# Side-chain replacements in a minibinder against a Fis family regulator

The target is a Fis family transcriptional regulator from Caballeronia, or possibly one domain of it.

Target sequence: MAEKRQVALKRGMAKRGRSNKVLYIPLDVATANRLSLRSWTALERARAGHGDRTAASALAHATIVTDFLSMAGCGSTDHTAMVTARTGLVETMERGLQSDEWIFSENLLTVLGTVLNEHHRQLREERMAAIVEATEKLEVHLKRGNSMLDLLRFFPRSDTEV

Starting minibinder, 83 residues: MTEVEKLAADILARLKKANKSIKIEILDFIGMVRLAVRYGGNGINAFEPLKSFFAELAGDNEEIKEILKELFERAQKIKEKRQ

The predicted pose of the binder on its target:
Amino acid sequence: MAEKRQVALKRGMAKRGRSNKVLYIPLDVATANRLSLRSWTALERARAGHGDRTAASALAHATIVTDFLSMAGCGSTDHTAMVTARTGLVETMERGLQSDEWIFSENLLTVLGTVLNEHHRQLREERMAAIVEATEKLEVHLKRGNSMLDLLRFFPRSDTEV
Amino acid sequence: MTEVEKLAADILARLKKANKSIKIEILDFIGMVRLAVRYGGNGINAFEPLKSFFAELAGDNEEIKEILKELFERAQKIKEKRQ
Repeated sequence: MAEKRQVALKRGMAKRGRSNKVLYIPLDVATANRLSLRSWTALERARAGHGDRTAASALAHATIVTDFLSMAGCGSTDHTAMVTARTGLVETMERGLQSDEWIFSENLLTVLGTVLNEHHRQLREERMAAIVEATEKLEVHLKRGNSMLDLLRFFPRSDTEV
Repeated sequence: MTEVEKLAADILARLKKANKSIKIEILDFIGMVRLAVRYGGNGINAFEPLKSFFAELAGDNEEIKEILKELFERAQKIKEKRQ
């Protein structure tokens, strides 16, 4: 899981001895497509009533990385859509972790489609360095003991709710 | 069982018979067939990754290529019935 992601990112980065061009080009198309398929498949499982912890976690991961990229200037999805997605995923994950019922509301499913379209655009079009930085930021928070749910609730939200 | 679920079950069983190394869970495969039905012929952001995955899955195996061709044809028919 984490190893497959790290391998894919390393293959996309090419050796740093050629780093100027690698820093300014996107991930290779096959790598971007592989990452996107995981997210889109998770969304279709949720739409079909086959959501589970794995699907919810994949959607949360995609949403958080999209949000990090957007805050770094690499996004075009408005703030309301990102807030709606995070809020809905918090509700889905809280219920799922408590009762093993992984319920995605229709509003959440709709906004997740918008988020995944932007996520795919980011993976295909933004600089590889930006994608790596956003994913490493997420990994750092997880290594510090934060859960995906913690990240959806608080970080990296803007400080509109002091 | 929905027509998408019947299609997914039929195709996945045939893929696994053609190549015993294929390890795709049925719920994930249903999701992939749903993508094909929803986005086939358009929605490039969701459909392109699926096509790429199926091309890698088939490689040079002509039997698998034919099974996947049938999947896309049947998915398209389902999409057309719903429009």

The site is mostly helical. It combines the target's hydrophobic L37 and W40 with polar and charged residues, including N33, E44, R45, H50, N117 and H120. The binder faces it with helix 2, helix 3 and the loop between them.

All structures and outcomes here are computed predictions, not laboratory measurements. Each trial modifies the best design so far, called the reference, and is compared with it.

## Trial 1: L35W

Binder L35, on helix 2, rests against target W40 and E44. With tryptophan there, the binder is predicted to bind far more loosely than the reference.

The new ring meets target L37 and W40, while binder N45 loses its hydrogen bond to target N117 and binder L50 leaves target L37. The added bulk probably disturbs the surrounding fit.

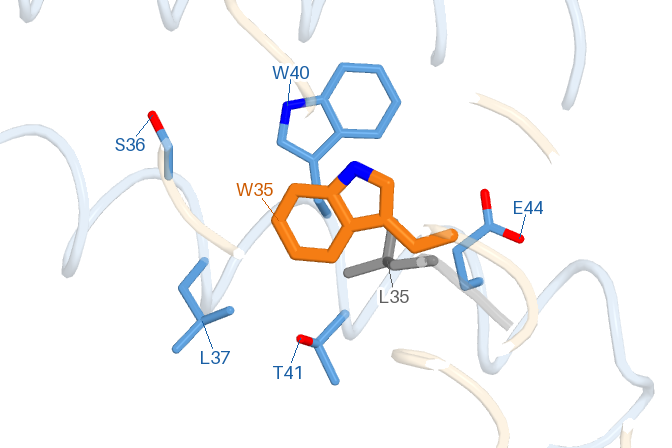
L35W, with the old side chain gray, the new one orange, and target residues including L37, W40 and E44 blue. Dashes in these pictures mark polar contacts in a single prediction; the text follows the consensus of the predictions, so the two can differ.

## Trial 2: N42T

Binder N42 lies in the loop and has no lasting contact with the target. When it becomes threonine, predicted affinity climbs, and N42T enters the reference.

Threonine makes no steady contact either, and the hydrogen bond from binder N45 to target N117 disappears. The contacts do not explain the gain, though loop shape may play a part.

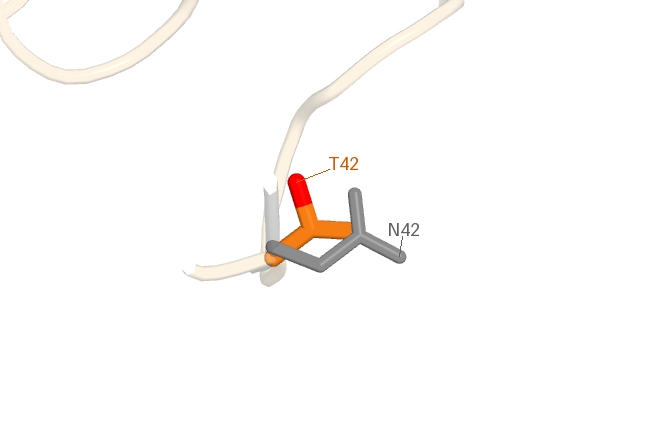
N42T, with no target residue near enough to be drawn.

## Trial 3: G31N+P49Y

Binder G31, on helix 2, grazes target T41 and E44, while binder P49, on helix 3, lies against target N33, S36, L37 and H120. For this variant, computed affinity stays about level, and the reference is unchanged.

The asparagine reaches target R45, and the tyrosine adds target W40 to proline's contacts. However, binder L27 leaves target R45 and H50, and binder D28 loses its salt bridge to that arginine. Gains and losses may cancel.

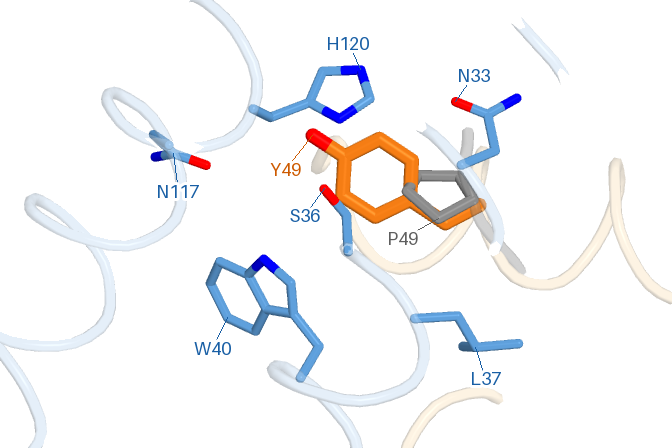
P49Y among target N33, S36, L37, W40, N117 and H120.

## Trial 4: D28N

In the reference, binder D28 on helix 2 forms a salt bridge with target R45. With asparagine in place, predicted binding falls sharply.

The variant cannot be placed reliably on the target, so its contacts are unknown. Asparagine is similar in size to aspartate but neutral, which suggests that the negative charge matters.

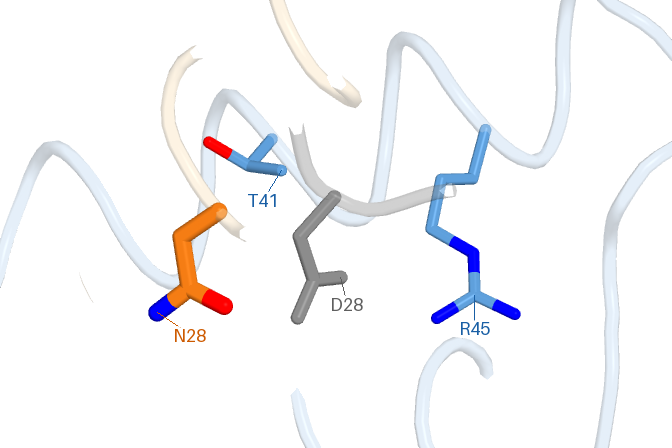
D28N laid onto the reference pose, beside target T41 and R45.

## Trial 5: N45Y

Binder N45, in the loop, touches target H120. Swapping in tyrosine is expected to give a weaker binder.

Tyrosine contacts target N117, H120 and R121 and hydrogen-bonds to target E125, so the contacts alone do not explain the decline. Perhaps the loop needs a backbone shape that asparagine adopts more easily.

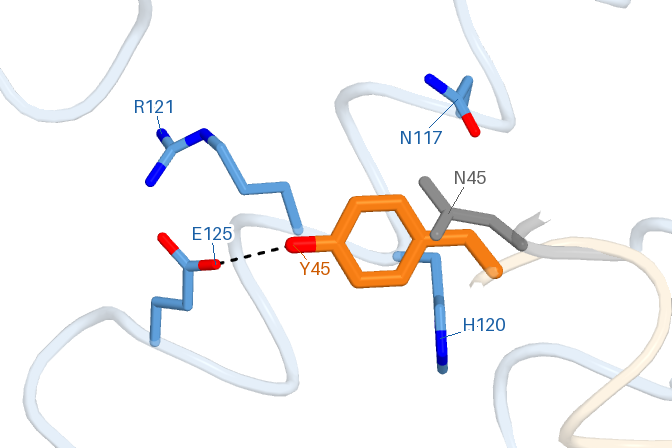
N45Y with target N117, H120, R121 and E125.

## Trial 6: D28L+L50M

Binder D28 pairs with target R45, and binder L50, on helix 3, sits against target L37. The double replacement is modelled as binding much more loosely than the reference.

No trustworthy bound arrangement emerges. This echoes D28N and again points to the lost charge, although the methionine may contribute.

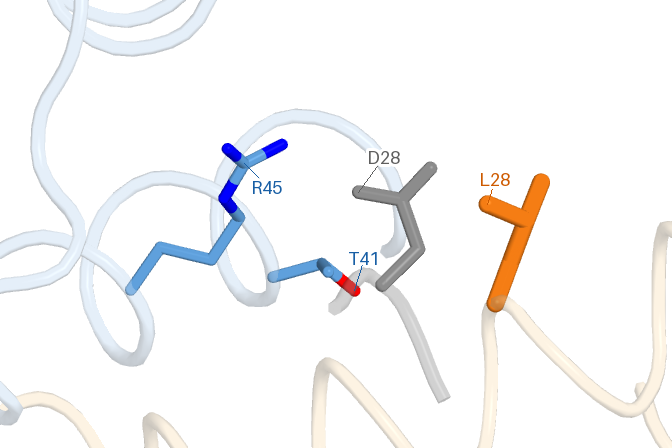
D28L superimposed on the reference pose, near target T41 and R45.

## Trial 7: L35F

Phenylalanine replaces binder L35, the neighbor of target W40 and E44. Predicted affinity drops steeply.

Like tryptophan, the ring contacts target L37 and W40 and gives up E44. Binder L27 also parts from target R45, and binder N45 from target H120. An aromatic ring seems too bulky to let the rest of the interface settle.

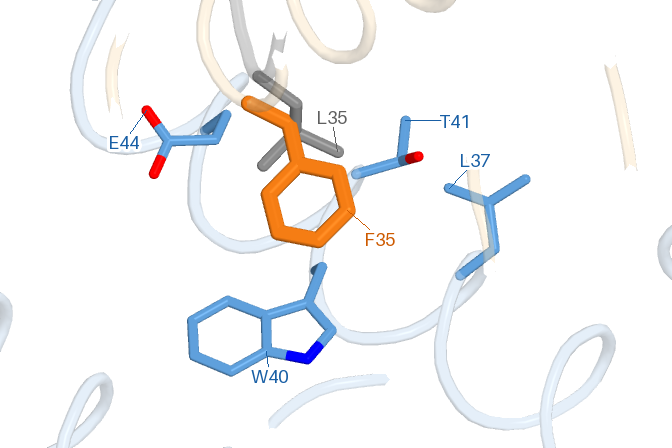
L35F with target L37, W40, T41 and E44.

## Trial 8: L35A

Alanine shortens the same binder leucine that lies against target W40 and E44. For this variant, computed affinity falls far below that of the reference.

Alanine only brushes target E44 and no longer reaches W40, and binder R38 loses its packing against that glutamate. Taken with the aromatic replacements, this suggests a space that must be filled without being crowded.

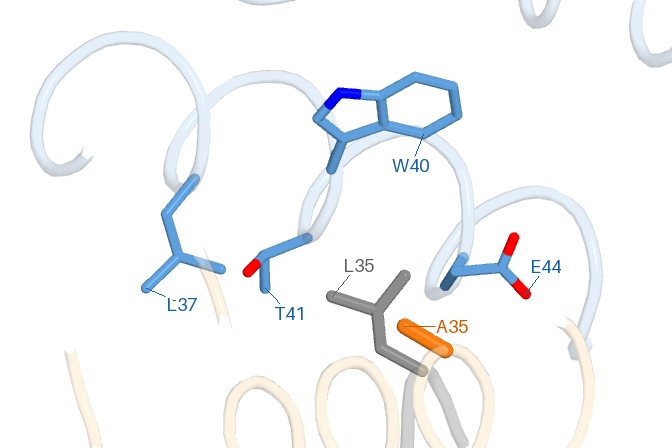
L35A with target L37, W40, T41 and E44.

## Trial 9: L27S+S52Y

Binder L27, on helix 2, leans on target R45 and H50, and binder S52, on helix 3, hydrogen-bonds to target N33. With both replacements in place, predicted binding falls a long way.

The new serine hardly reaches target R45, while the tyrosine lies against target V29 and N33 without the hydrogen bond. Losing leucine's nonpolar surface is a plausible cause, but the two effects cannot be separated.

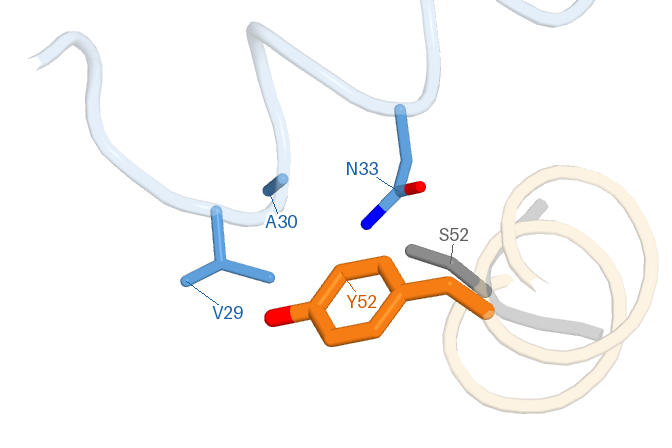
S52Y beside target V29, A30 and N33.

## Trial 10: M32L+L50M

Binder M32, on helix 2, skims target L37 and T41, while binder L50 meets target L37 more fully. Exchanging their side chains is expected to leave a much weaker binder.

The new leucine now contacts target L37 and the methionine only grazes it. Binder L27 loses target R45, and binder P49 loses target S36. Composition is unchanged, so the cost probably comes from shape, at either position or both.

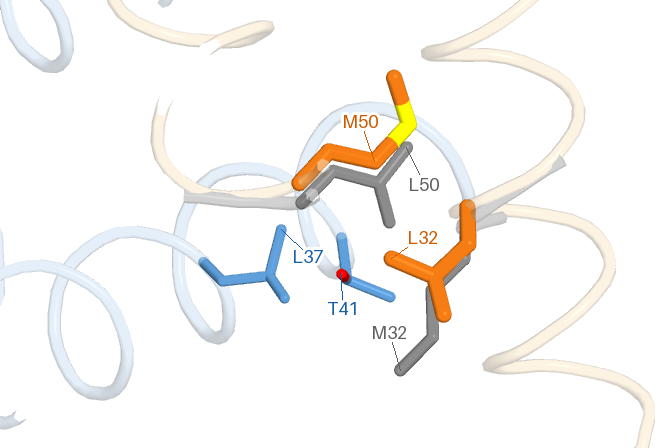
M32L+L50M with target L37 and T41.

## Trial 11: R34N

Binder R34, on helix 2, forms a salt bridge with target E44, hydrogen-bonds to its backbone and touches target A48. The asparagine variant is predicted to bind more tightly, so R34N joins N42T in the reference.

Asparagine hydrogen-bonds to both the backbone and side chain of target E44 and still touches A48. Binder E5 gains a hydrogen bond to target H50, though binder R38 and P49 lose some packing. A short amide may satisfy the glutamate at less cost in flexibility than a long arginine.

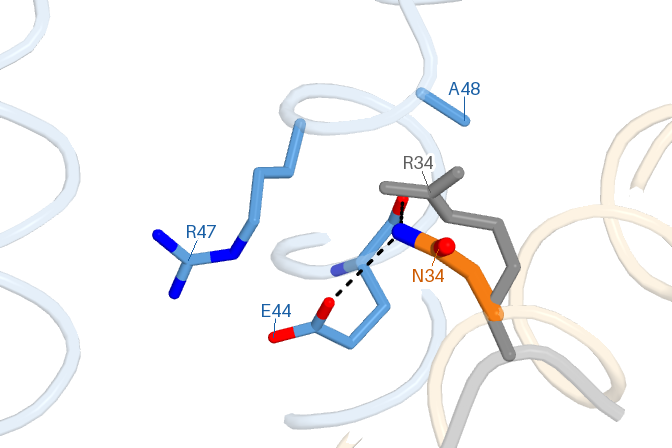
Binder R34N with target E44, R47 and A48.

## Trial 12: L50K

Lysine replaces binder L50 at its contact with target L37. Modelled affinity drops heavily.

Lysine scarcely touches that leucine, binder D28 loses contact with target T41, and binder A46 with target W40. A charged group is probably costly in these nonpolar surroundings.

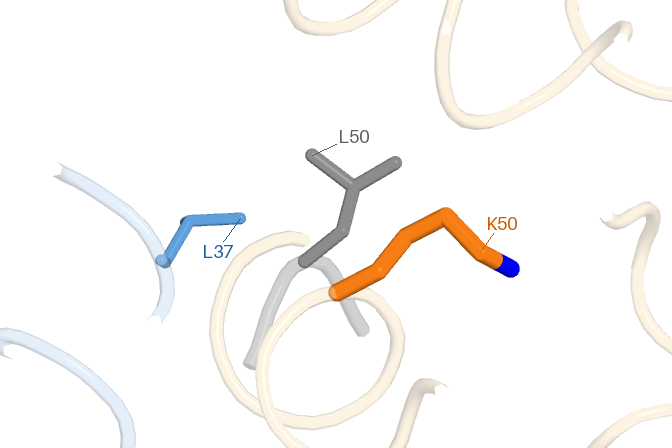
L50K beside target L37.

## Trial 13: F53E+E56F

On helix 3, binder F53 rests on target L37, and binder E56 forms a salt bridge with target R34. For this variant, predicted affinity stays roughly level, and the reference stands.

The glutamate at position 53 takes over the salt bridge and still contacts target L37, while the phenylalanine only brushes target R34. Moving the charge about one helical turn seems to preserve both interactions.

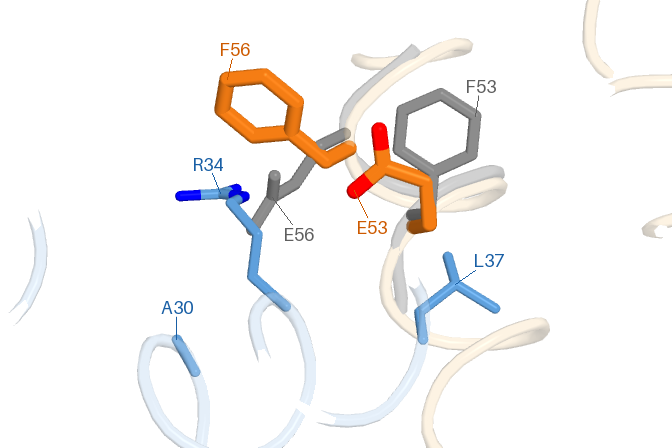
F53E+E56F with target A30, R34 and L37.

## Trial 14: L35I+I44H

Binder L35 contacts target W40 and E44, whereas binder I44, in the loop, has no steady partner on the target. With both replacements in place, predicted binding rises, and both are carried forward.

Isoleucine keeps leucine's contacts, and histidine settles against target W40. Binder N45 gains a backbone hydrogen bond to that tryptophan and recovers its bond to target N117. Fuller engagement of the tryptophan may explain the gain, but neither replacement is tested alone.

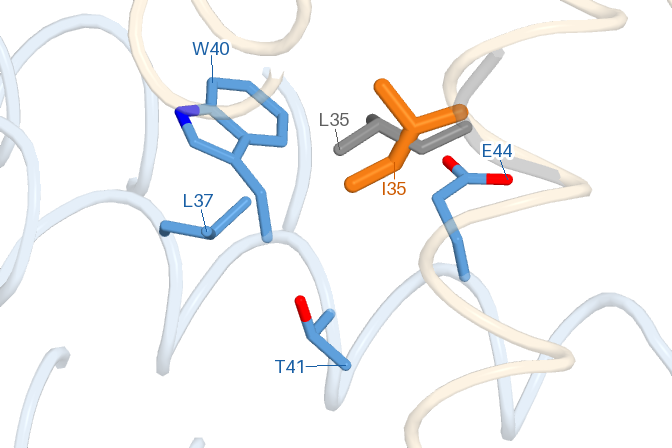
L35I with target L37, W40, T41 and E44.

## Trial 15: S52G

Binder S52 now makes only glancing contact with target N33. Swapping in glycine is expected to leave an about equally good binder, and the reference keeps serine.

Glycine has no steady contact. Binder F53 gains contact with target R34, while binder E48 loses its salt bridge to target R124. The serine side chain appears to contribute little.

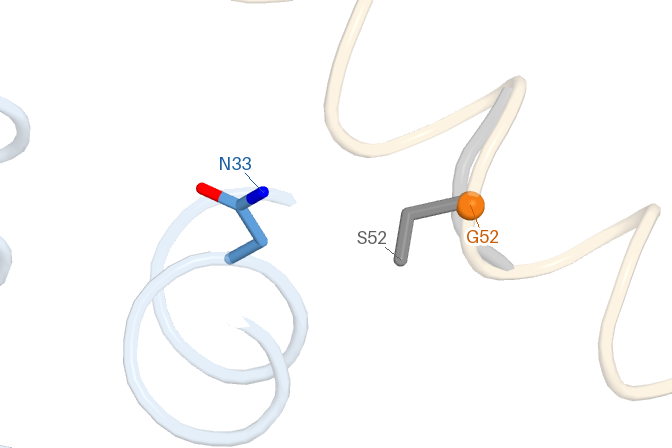
S52G beside target N33.

## Trial 16: L50F+E56I

Binder L50 touches target L37, and binder E56 pairs with target R34. This variant is predicted to be on par with the reference and is not carried forward.

Phenylalanine only grazes target L37, isoleucine has no steady contact, and binder S52 settles against target N33. Lysine at position 50 weakens the same leucine contact yet fares far worse, so nonpolar character may matter more than the contact itself.

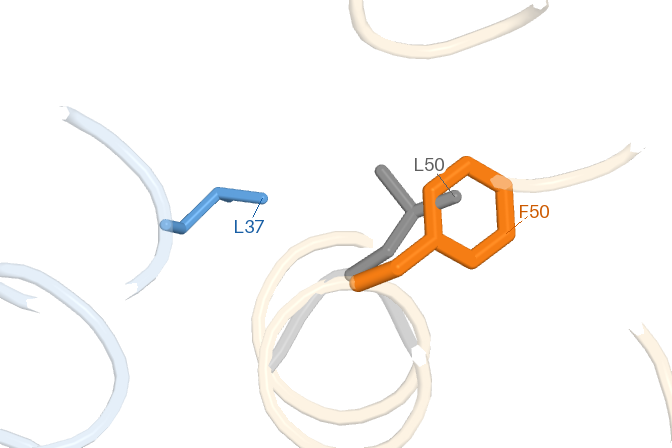
L50F beside target L37.

## Trial 17: A46S

Binder A46, on helix 3, sits against target W40. When it becomes serine, computed affinity is essentially preserved, and the reference keeps alanine.

Serine holds the same contact and gains no hydrogen bond to the target. Either small side chain seems to fit.

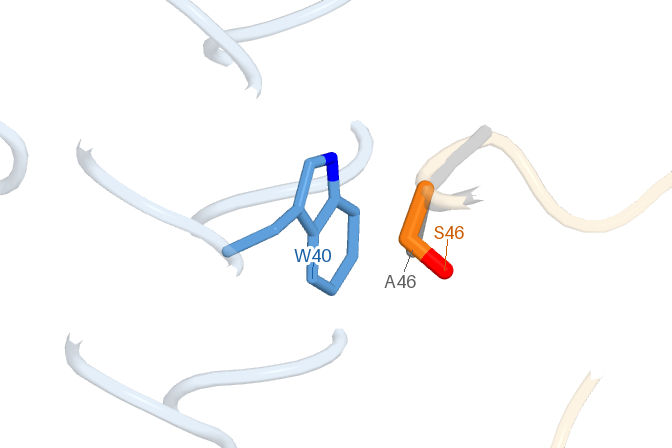
A46S beside target W40.

## Trial 18: E5N+G31K

Binder E5, on helix 1, hydrogen-bonds to target H50, and binder G31 lightly touches target T41, E44 and R45. With both replacements in place, predicted binding falls sharply.

Asparagine has no steady contact, and lysine presses against target E44 and R45. Binder I35 and N45 gain contacts, but binder L27 loses target R45 and H50, and binder D28 loses target T41. Crowding by lysine, the lost hydrogen bond or both could be responsible.

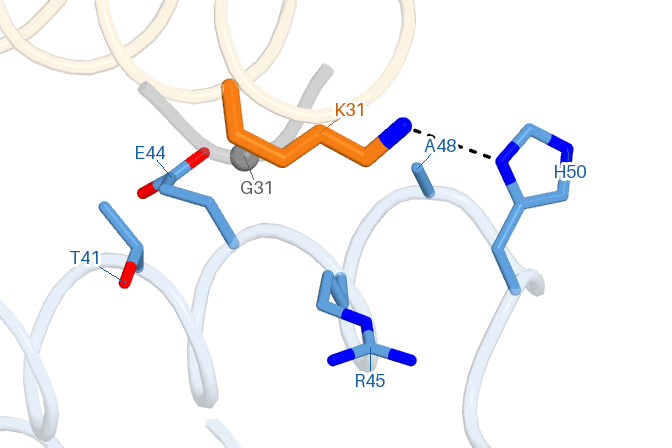
G31K with target T41, E44, R45, A48 and H50.

## The best design: R34N+L35I+N42T+I44H

The design from trial 14 ranks highest. It is predicted to bind far better than the start, and its interface is modelled with confidence.

Final sequence: MTEVEKLAADILARLKKANKSIKIEILDFIGMVNIAVRYGGTGHNAFEPLKSFFAELAGDNEEIKEILKELFERAQKIKEKRQ

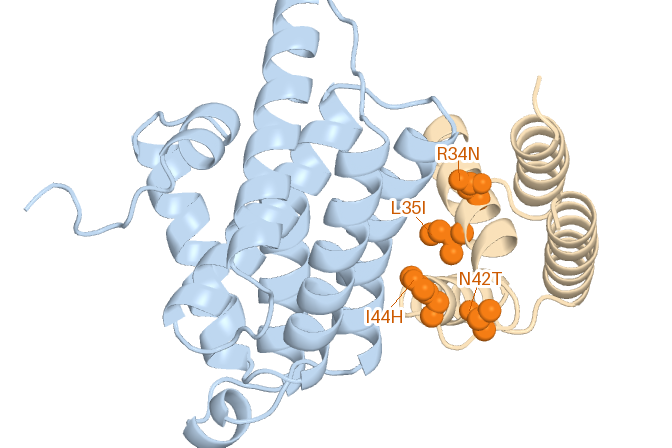
The final complex, with the target pale blue, the binder pale orange and the side chains that differ from the start as orange spheres.

## What this target wants from a binder

The predictions favor closely fitted nonpolar contact around target L37 and W40. Binder position 35 does best with leucine or isoleucine, and poorly with aromatic rings or alanine. Position 46 accepts alanine or serine. Position 50 suits leucine and tolerates phenylalanine alongside E56I, but lysine is best avoided, and methionine appears only in pairs that fare badly.

Around target E44, R45 and H50, the predictions favor a binder with aspartate at 28 and asparagine at 34. Paired replacements suggest, less firmly, keeping leucine at 27 and glutamate at 5 and avoiding lysine at 31.

In the binder's loop, they favor threonine at 42, asparagine over tyrosine at 45, and histidine at 44 together with isoleucine at 35. Binder positions 52, 53 and 56 look more forgiving. Throughout, a larger side chain that adds contacts is not reliably favored, especially when it displaces contacts elsewhere.